Editing an antibody Fv against a bacterial DUF86 domain-containing protein

Target sequence: MSRHARARLNDITLACDAISRYVDRADSNDEIVFDAIRLRLLEIGEAVKDLGPEMFSTEPGVPWREIARMRDHLAHRYFDTAHAVVNATARDDIPLLAAATERLLAGIDEN

Starting Fv, numbered sequentially along each chain: VH: EVQLVESGGGLIQPGGSLRLSCAASGLRFLLHPESWVRQAPGKGLEWVSVIAVDGNTYYADSVKGRFTISRDNSKNTLYLQMNSLRAEDTAVYYCAREQFGLISWGQGTLVTVSS VL: DIQMTQSPSSLSASVGDRVTITCQASQDISDLLNWYQQKPGKAPKLLIYDADSLDTGVPSRFSGSGSGTDFTFTISSLQPEDIATYYCQQLSSPPWTFGQGTRLEIK

This is the structural model for those sequences.
């Protein structure tokens, strides 16, 4: 279990790091950057969904349930403001998610 | 388990004003639409107002011009300013947050408009 | 505004029955329709989103179907705890209107 959990939490951390780099590099209207950020958000949602809710009990301030559904919903819905939502998430929320994920990883490594 | 908690309800005379608040616990993660929905005693659900991701606001005809929705993202709080209150505004007011098709509801706050 | 016409307004059924509630939109809303359960004194609880997707933890006896203007909510085998009022809501365009509700009773 801890090897699988560590791998999925590392996947989340790597996706967060990639998103941070993308935001630093580009105009928010660049479609290639938008698609890259969106792909990483889908990967985060997939990893959170795969791990399940018990993994995240020590970080109740993050909306893990909603993040787990992000993959299915982003693939399905059209938003005229999708660029604004994605860009704001990348800028404002991803650093906090990354910090929470690092705390979860530290908890696994102590055991 | 982000929770939504409404406050600011109470008894008010017709013509009065109240401001409702809806505080969310935890990280906001993603901008999302936020709504007020009300339910008069023994009646169905009535959508009142929404503030969209882009900041545009929308109102039911029954409250347009009297109610104002707003939010403070730094405090993770949604507001409803209710002016020129009428007896028919008596209801339990719920805040609701929509994320990825999911709707989260507060527990509601009662507003009673009566002499 | 998009009108949501929900029927029936009330119904009685026995434990184990199949229950069907319908909701009709005054214009095409694609699949942007939610179903809620509300018990007395409680906030509404989301059951189904996007017409046919179950919310986490919702029993599989609940289902939804439809797209466009005609939507159906089904309880395949009614249980005593399913006594409630059920609402549909469109999320296609503001105002995000509700159906009038269906009060479900066990006889």
């Amino acid at each position: 279990m801890s090897r699988h959990a560590r791998a999925r939490l590392n996947d989340i951390t790597l996706a967060c790091d990639a998103i941070s780099r993308y935001v630093d590099r580009a105009d928010s209207n660049d479609e290639i950057v938008f698609d890259a950020i969106r792909l990483r958000l889908l990967e985060i949602g997939e990893a959170v969904k795969d791990l399940g809710p018990e993994m995240f009990s020590t970080e109740p301030g993050v909306p893990w349930r909603e993040i787990a559904r992000m993959r299915d919903h982003l693939a399905h819905r059209y938003f005229d403001t999708a660029h604004a939502v994605v860009n704001a998430t990348a800028r404002d929320d991803i650093p906090l998610l990354a910090a929470a994920t690092e705390r979860l990883l530290a908890g696994i490594d102590e055991n | 388990e982000v929770q939504l908690v409404e406050s600011g309800g109470g008894l008010i005379q017709p013509g009065g004003s109240l401001r409702l608040s809806c505080a969310a616990s935890g990280l906001r993660f993603l901008l999302h639409p936020e709504s007020w929905v009300r339910q008069a005693p023994g009646k169905g659900l009535e959508w009142v107002s929404v503030i969209a991701v882009d900041g545009n606001t929308y109102y039911a005809d029954s409250v347009k011009g009297r109610f104002t929705i707003s939010r403070d993202n730094s405090k993770n709080t949604l507001y409803l300013q209710m002016n020129s209150l009428r007896a028919e505004d008596t209801a339990v007011y719920y805040c609701a947050r929509e994320q990825f098709g999911l709707i989260s509801w507060g527990q509601g706050t009662l507003v009673t408009v009566s002499s | 505004d998009i009108q949501m016409t929900q029927s029936p307004s009330s119904l009685s059924a026995s434990v184990g029955d199949r229950v069907t509630i319908t909701c009709q939109a005054s214009q095409d809303i694609s699949d942007l329709l939610n179903w809620y359960q509300q018990k007395p004194g409680k906030a509404p609880k989301l059951l189904i989103y996007d017409a046919d997707s179950l919310d986490t933890g919702v029993p599989s006896r609940f289902s939804g179907s439809g797209s466009g203007t005609d939507f159906t909510f089904t309880i395949s085998s009614l249980q005593p705890e399913d006594i409630a009022t059920y609402y549909c809501q469109q999320l296609s365009s503001p105002p995000w209107t509700f159906g009038q509700g269906t009060r479900l009773e066990i006889k």

All structures and outcomes here were computed, and none was measured in an experiment.

The first mutant combined heavy-chain L30K with light-chain L32E/D55Y. Of the two, starting design and mutant, the better predicted binder was the starting design. Heavy-chain Leu30, in CDR-H1, had rested against target Met70 and Thr89, while light-chain Asp55 had formed a salt bridge with target Arg65 and light-chain Leu32 had grazed target Arg77. The mutant could not be placed reliably. Putting a charge at a nonpolar contact or removing the salt bridge may have hurt, and the starting design remained the current lead.

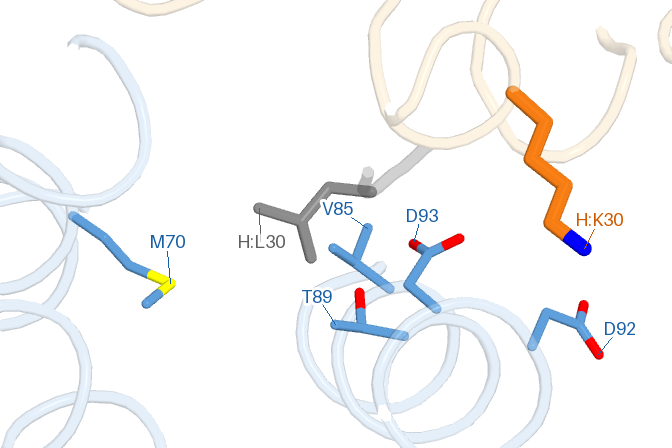
Heavy-chain L30K laid onto the earlier pose near target Met70, Thr89 and Asp93, with the old side chain gray, the new one orange and target residues blue. Only one of the repeated predictions is pictured each time, with dashes for its possible hydrogen bonds; the description keeps to bonds found in a majority of the models.

Versus the current lead, the heavy-chain R28T/Q99S/L102R mutant was predicted to be the weaker binder. Arg28 had no stable partner, but in CDR-H3, Gln99 had touched target Glu66, and Leu102 had lain along target Arg65, Glu66 and Arg69. No dependable pose emerged. An arginine beside two target arginines could have been repelled, though that edit was not tested alone.

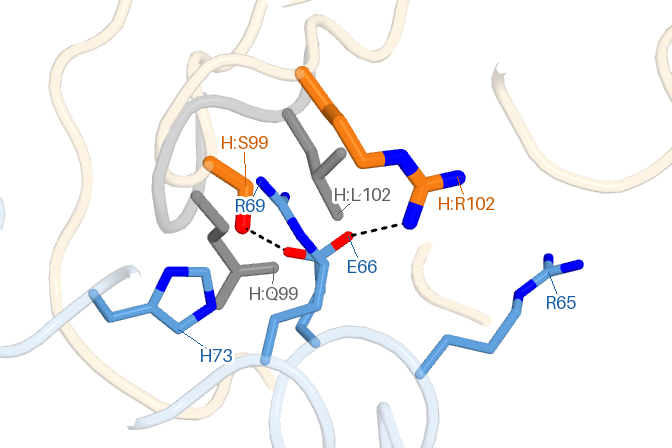
Heavy-chain Q99S/L102R with target Arg65, Glu66, Arg69 and His73.

Against the target, the form carrying heavy-chain L27F/L30V and light-chain D55E performed worse in the model than the current lead. Heavy-chain Leu27 had sat against target Val62 and Leu96, with a hydrogen bond between its backbone and that of target Gly61. All three edits kept the general chemistry of a contacting residue but changed its size. The lack of a convincing pose suggested that shape mattered at one or more of them.

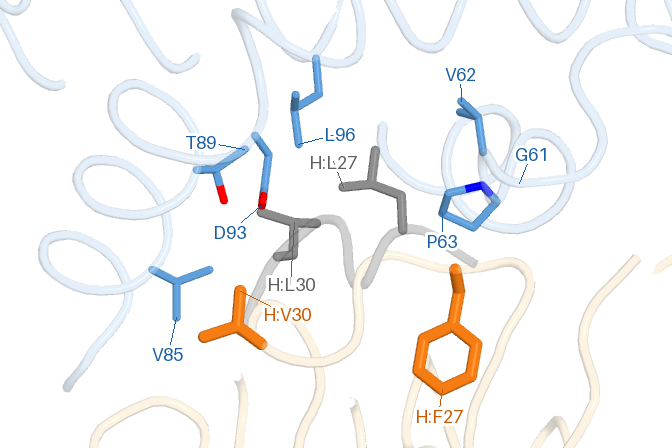
Heavy-chain L27F/L30V laid onto the earlier pose, with target Gly61, Val62, Thr89 and Leu96.

Predicted affinity following heavy-chain L31R decreased relative to the current lead. Leu31 had only brushed target Val85, and so slight a contact did not explain why the mutant had no reliable placement.

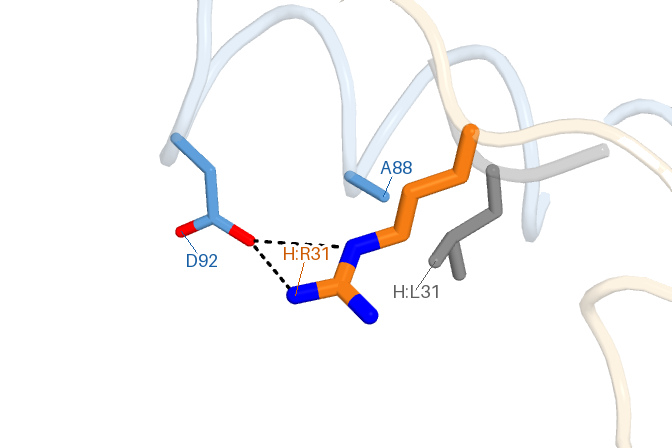
Heavy-chain L31R with target Ala88 and Asp92.

Between the current lead and the heavy-chain H32G/A52L/N56S mutant, the better predicted binder was the mutant. None of the three original residues had held a steady contact. Afterwards Gly32 in CDR-H1 just reached target Val85, while Leu52 and Ser56 in CDR-H2 still had no partner.

The pose shifted, however. Heavy-chain Val53, Glu98 and Phe100 gained contacts with target Ala84, Tyr78 and Pro63, respectively. Heavy-chain Gln99 and Leu102 left target Glu66, and heavy-chain Phe100 left target Met70. Removing the histidine side chain may have let the Fv settle differently, but no edit was isolated. All three were carried forward.

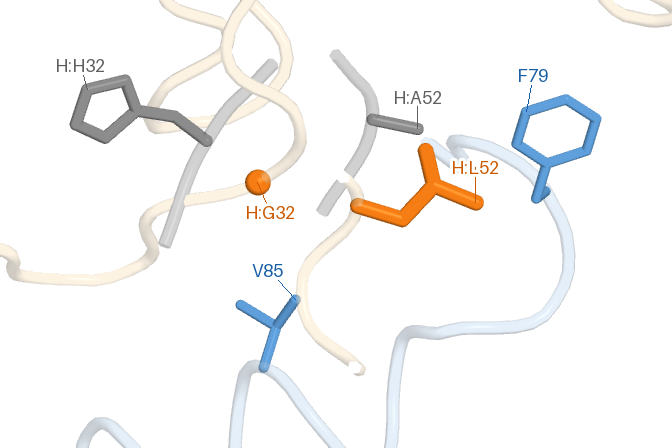
Heavy-chain H32G/A52L with target Phe79 and Val85.

Compared with the current lead, heavy-chain Q99I/F100W/L102Y was expected to bind more weakly. Phe100 had contacted target Pro63, Glu66, Ile67 and His73, with a hydrogen bond from its backbone to that histidine. In a shifted pose, Trp100 instead met target Leu41, Met70, Leu74, Val85 and Val86. Ile99 reached target Glu66, and Tyr102 traded target His73 for Glu66 and Arg69. Heavy-chain Phe29 lost target Leu41 and Met70, so the larger indole may have competed for the same hydrophobic surface.

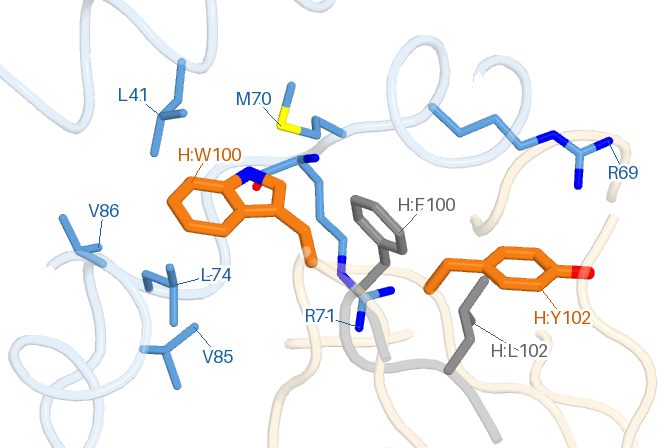
Heavy-chain F100W/L102Y with target Leu41, Arg69, Met70, Leu74 and Val86.

The heavy-chain G32Y form performed far worse than the current lead in the prediction. Gly32 had lain at the edge of target Val85, and with tyrosine there was no credible pose. Histidine had fitted here in the starting design, so the shifted arrangement may no longer have had room for a ring.

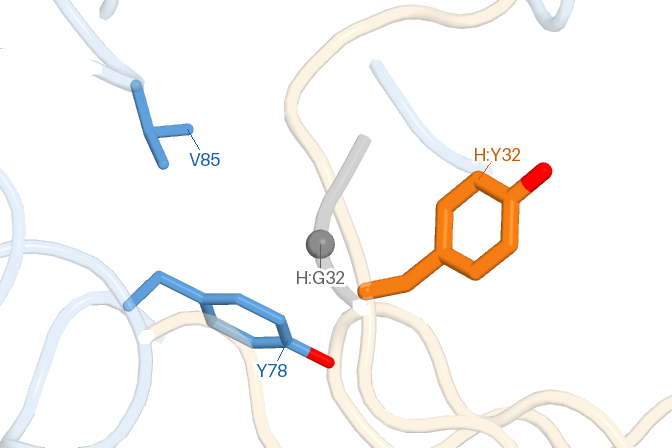
Heavy-chain G32Y with target Tyr78 and Val85.

Following heavy-chain G32V/S56N and light-chain S92L, computed affinity fell far below that of the current lead. Neither serine had steadily touched the target, and the mutant's position could not be established. Crowding near target Val85 by the branched valine would agree with the tyrosine result, although the other edits could have contributed.

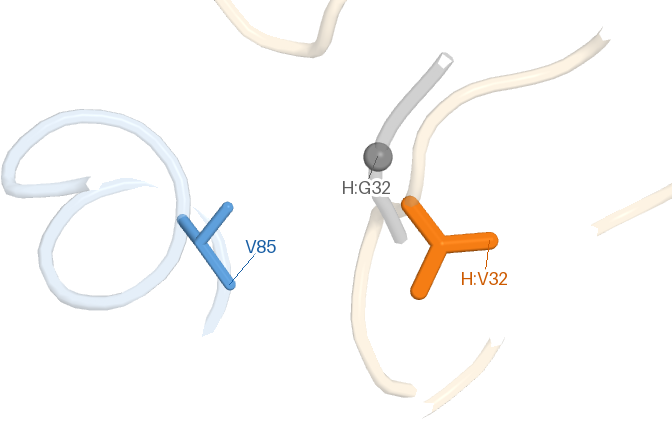
Heavy-chain G32V with target Val85.

Of the current lead and the heavy-chain E98I mutant, the better modelled binder was the mutant. This CDR-H3 position leaned on target Tyr78 both before and after. Isoleucine probably offered the aromatic ring a better nonpolar surface and avoided the cost of partly burying a carboxylate. The edit was kept.

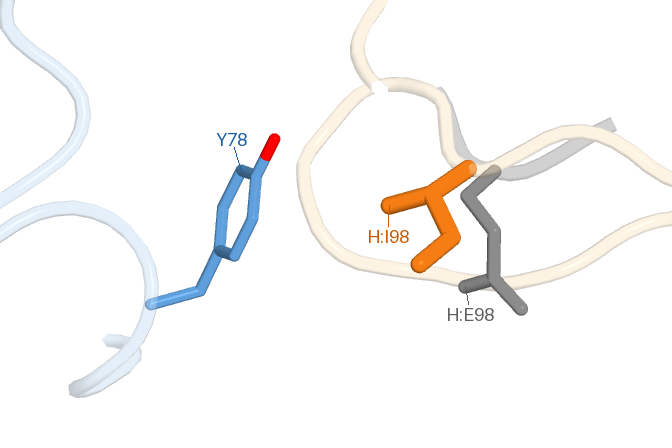
Heavy-chain E98I with target Tyr78.

Versus the current lead, heavy-chain F29Y/L30V/F100L was predicted to be a far weaker binder. Phe29 had nestled among target Leu41, Ile67, Thr89, Asp93, Ile94 and Leu97. Leu30 had covered target Met70, Phe79, Val85, Val86 and Thr89, and Phe100 had met target Pro63, Glu66 and His73. No trustworthy pose remained. A hydroxyl in a mostly hydrophobic pocket, a shorter side chain and a lost ring were all plausible causes.

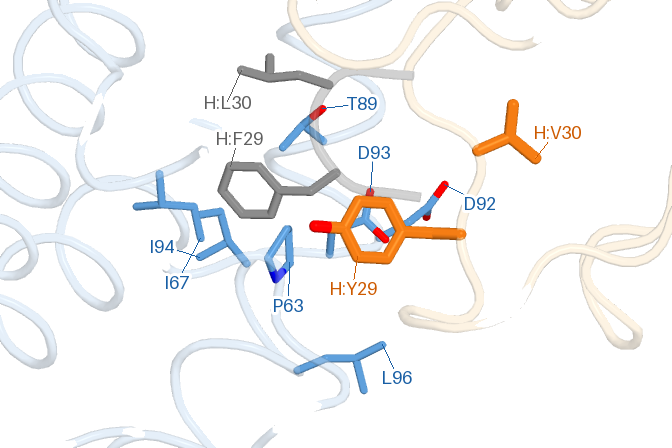
Heavy-chain F29Y/L30V laid onto the earlier pose, with target Ile67, Thr89, Asp93 and Ile94.

Against the target, the heavy-chain G26W/L31A/G32K form was computed to perform far worse than the current lead. The original residues had made only glancing contacts: Gly26 with target Gly61, Leu31 with target Val85 and Thr89, and Gly32 with target Tyr78 and Val85. The mutant found no settled placement, as with earlier replacements of Gly32, but the lysine could not be blamed alone.

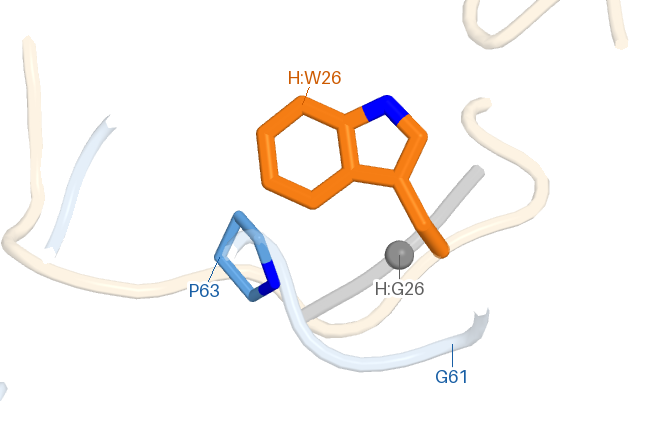
Heavy-chain G26W with target Gly61 and Pro63.

With heavy-chain L31D, predicted affinity dropped sharply from that of the current lead. Leu31 had merely skimmed target Val85 and Thr89, yet the aspartate mutant had no dependable pose. Both charges had now fared badly here, suggesting a need for nonpolar character or a role in loop shape that the contacts did not reveal.

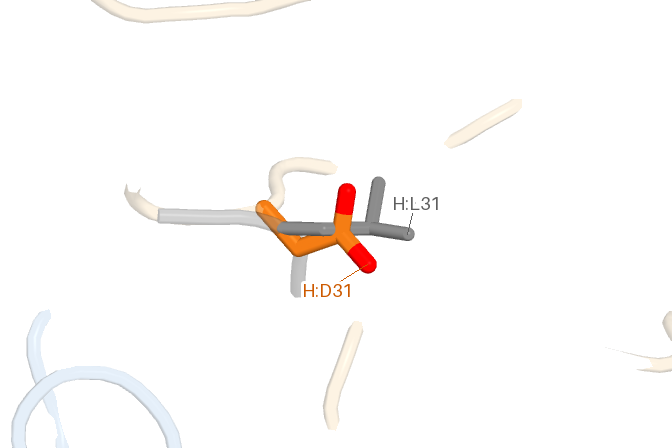
Heavy-chain L31D, with no target residue near enough to be drawn.

Between the current lead and the light-chain Y49S mutant, neither was clearly the better predicted binder. Framework Tyr49 had rested on target His76, which serine scarcely reached. The backbone hydrogen bond between heavy-chain Leu27 and target Gly61 also disappeared. Neither contact seemed essential, and the edit was not kept.

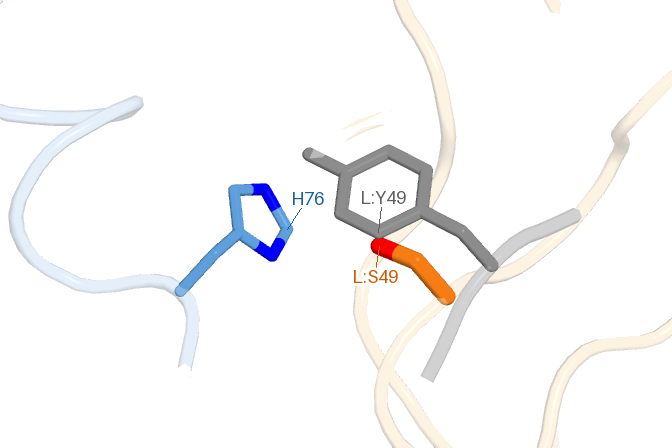
Light-chain Y49S with target His76.

Versus the current lead, the mutant with heavy-chain G26T and light-chain S92K/P95T was expected to be the stronger binder. Where heavy-chain Gly26 had only grazed target Gly61, threonine lay against both Gly61 and Pro63 in that target loop. The two CDR-L3 positions made no steady contact before or after. Heavy-chain Phe29 lost target Asp93, and heavy-chain Pro33 lost target Tyr78. The threonine's added surface was a plausible but unisolated cause, and all three edits were carried forward.

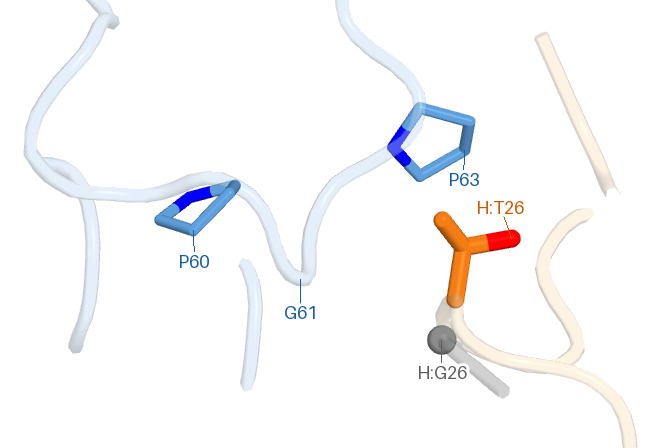
Heavy-chain G26T with target Pro60, Gly61 and Pro63.

The heavy-chain F100S form performed far worse in the model than the current lead. Serine still touched target Glu66 and hydrogen-bonded to its backbone, but gave up target Pro63, Ile67 and His73. Heavy-chain Leu30 also lost target Phe79, Val85 and Val86. New contacts from heavy-chain Phe29 to target Pro63 and from heavy-chain Leu102 to target Arg69 apparently could not replace the ring's broad surface.

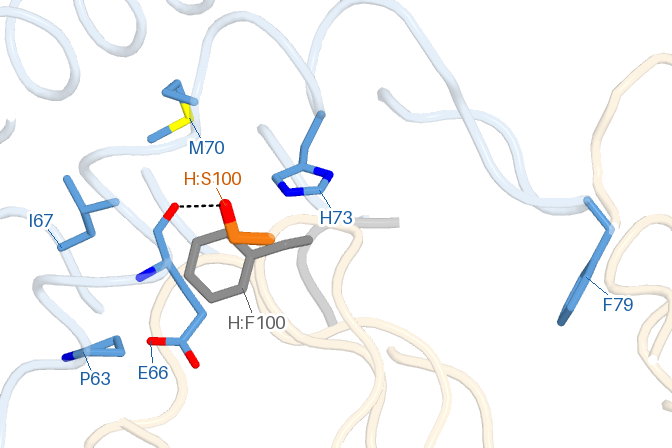
Heavy-chain F100S with target Pro63, Glu66, Ile67 and His73.

Following heavy-chain T26M/L27I and light-chain L91Y, predicted affinity stayed about level with the current lead. Heavy-chain Met26 retained target Gly61 and Pro63, and heavy-chain Ile27 retained target Val62, Leu96 and the backbone bond to Gly61, which probably explained the tolerance. Light-chain position 91 remained without a steady partner. Heavy-chain Leu30 lost target Val85 and Val86, and light-chain Thr56 lost its hydrogen bond to target Arg69, at no evident net cost. The edits were not kept.

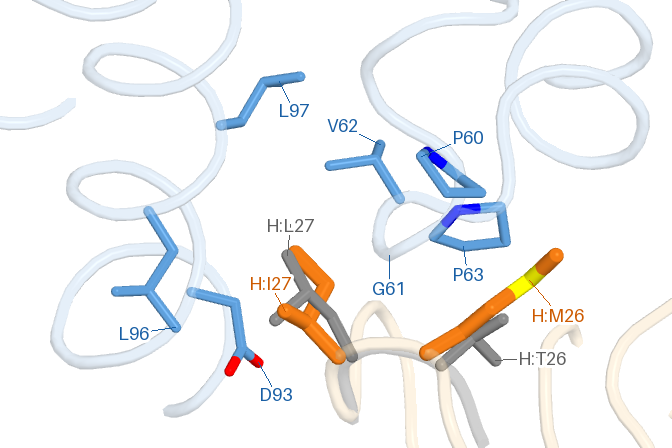
Heavy-chain T26M/L27I with target Gly61, Val62, Pro63 and Leu96.

Of the current lead and the mutant with heavy-chain F100H/G101D and light-chain L91I, the better predicted binder was the current lead, by a wide margin. Heavy-chain His100 kept most of the phenylalanine's partners but lost target Ile67. Heavy-chain Gly101 had brushed target His76, Tyr78 and Phe79, whereas aspartate pressed on His76, and light-chain Ile91 newly reached target Tyr78. CDR-H1 gained contacts with target Asp93 and His73 but lost others with Pro63, Phe79 and Val86. A more polar ring and a new charge may have suited this largely nonpolar surface poorly.

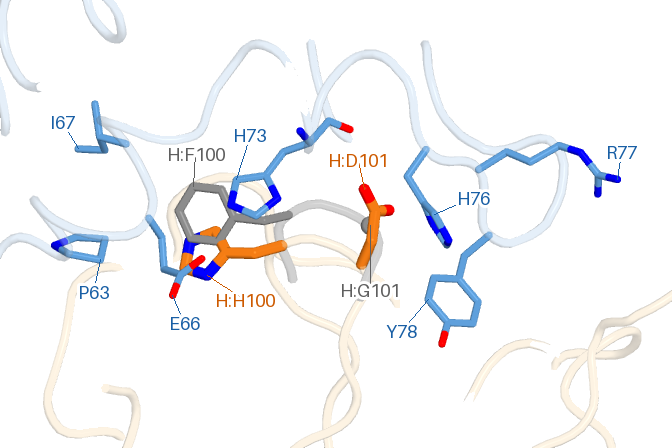
Heavy-chain F100H/G101D with target Pro63, Ile67, His73, His76 and Tyr78.

Compared with the current lead, heavy-chain T26N/L31Y/L102H was modelled as a much weaker binder. Asn26 lost the threonine's hold on target Gly61 and Pro63. Tyr31 still only skimmed target Val85 and Thr89, and His102 stayed on target His76. Heavy-chain Phe29 gained target Asp93, while heavy-chain Leu30 lost target Phe79 and Val86. Looser CDR-H1 packing may have contributed, but the contacts did not fully explain so large a drop.

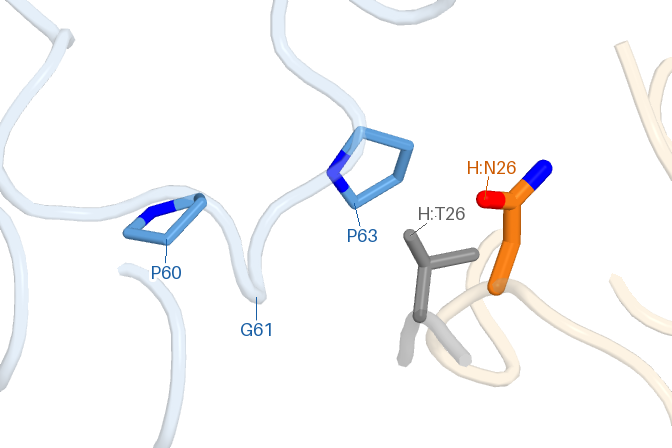
Heavy-chain T26N with target Pro60, Gly61 and Pro63.

The best design overall carried heavy-chain G26T/H32G/A52L/N56S/E98I and light-chain S92K/P95T. It was predicted to bind far better than the start, with moderate confidence in its modelled interface.

Final sequence: VH: EVQLVESGGGLIQPGGSLRLSCAASTLRFLLGPESWVRQAPGKGLEWVSVILVDGSTYYADSVKGRFTISRDNSKNTLYLQMNSLRAEDTAVYYCARIQFGLISWGQGTLVTVSS VL: DIQMTQSPSSLSASVGDRVTITCQASQDISDLLNWYQQKPGKAPKLLIYDADSLDTGVPSRFSGSGSGTDFTFTISSLQPEDIATYYCQQLKSPTWTFGQGTRLEIK

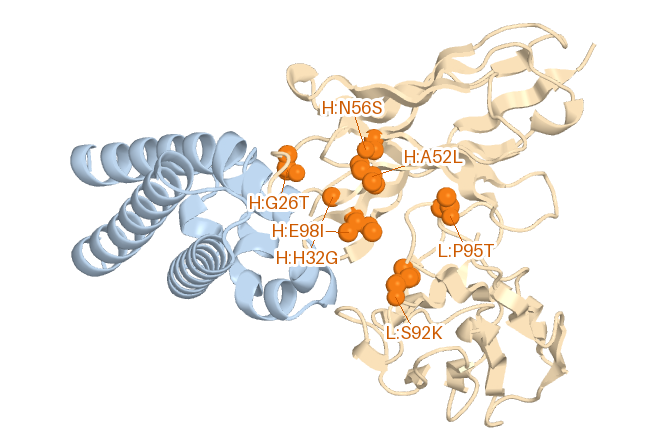
The whole final complex, with the target pale blue, the binder pale orange and side chains that differ from the start as orange spheres.

The predictions favored a mainly hydrophobic interface carried by CDR-H1 and CDR-H3. Heavy-chain Phe29 filled the site formed by target Leu41, Ile67, Met70, Thr89, Ile94 and Leu97, and heavy-chain Leu30 covered the adjoining patch around target Phe79, Val85 and Val86, although neither was edited alone. Heavy-chain position 100 did best as phenylalanine against target Pro63, Glu66, Ile67 and His73, and heavy-chain position 98 preferred isoleucine to glutamate against target Tyr78. Along the target loop from Gly61 to Pro63, threonine or methionine served at heavy-chain position 26, and leucine or isoleucine at 27. The light chain added a salt bridge from its Asp31 to target Arg77 and a hydrogen bond from its Thr56 to target Arg69, while its Tyr49 ring appeared dispensable.

In the heavy chain, the predictions favored keeping glycine at position 32 in this pose, avoiding either charge at 31, and avoiding a small polar residue at 100. Less directly, the combined edits argued against changing the size or polarity of Phe29, Leu30 or Phe100.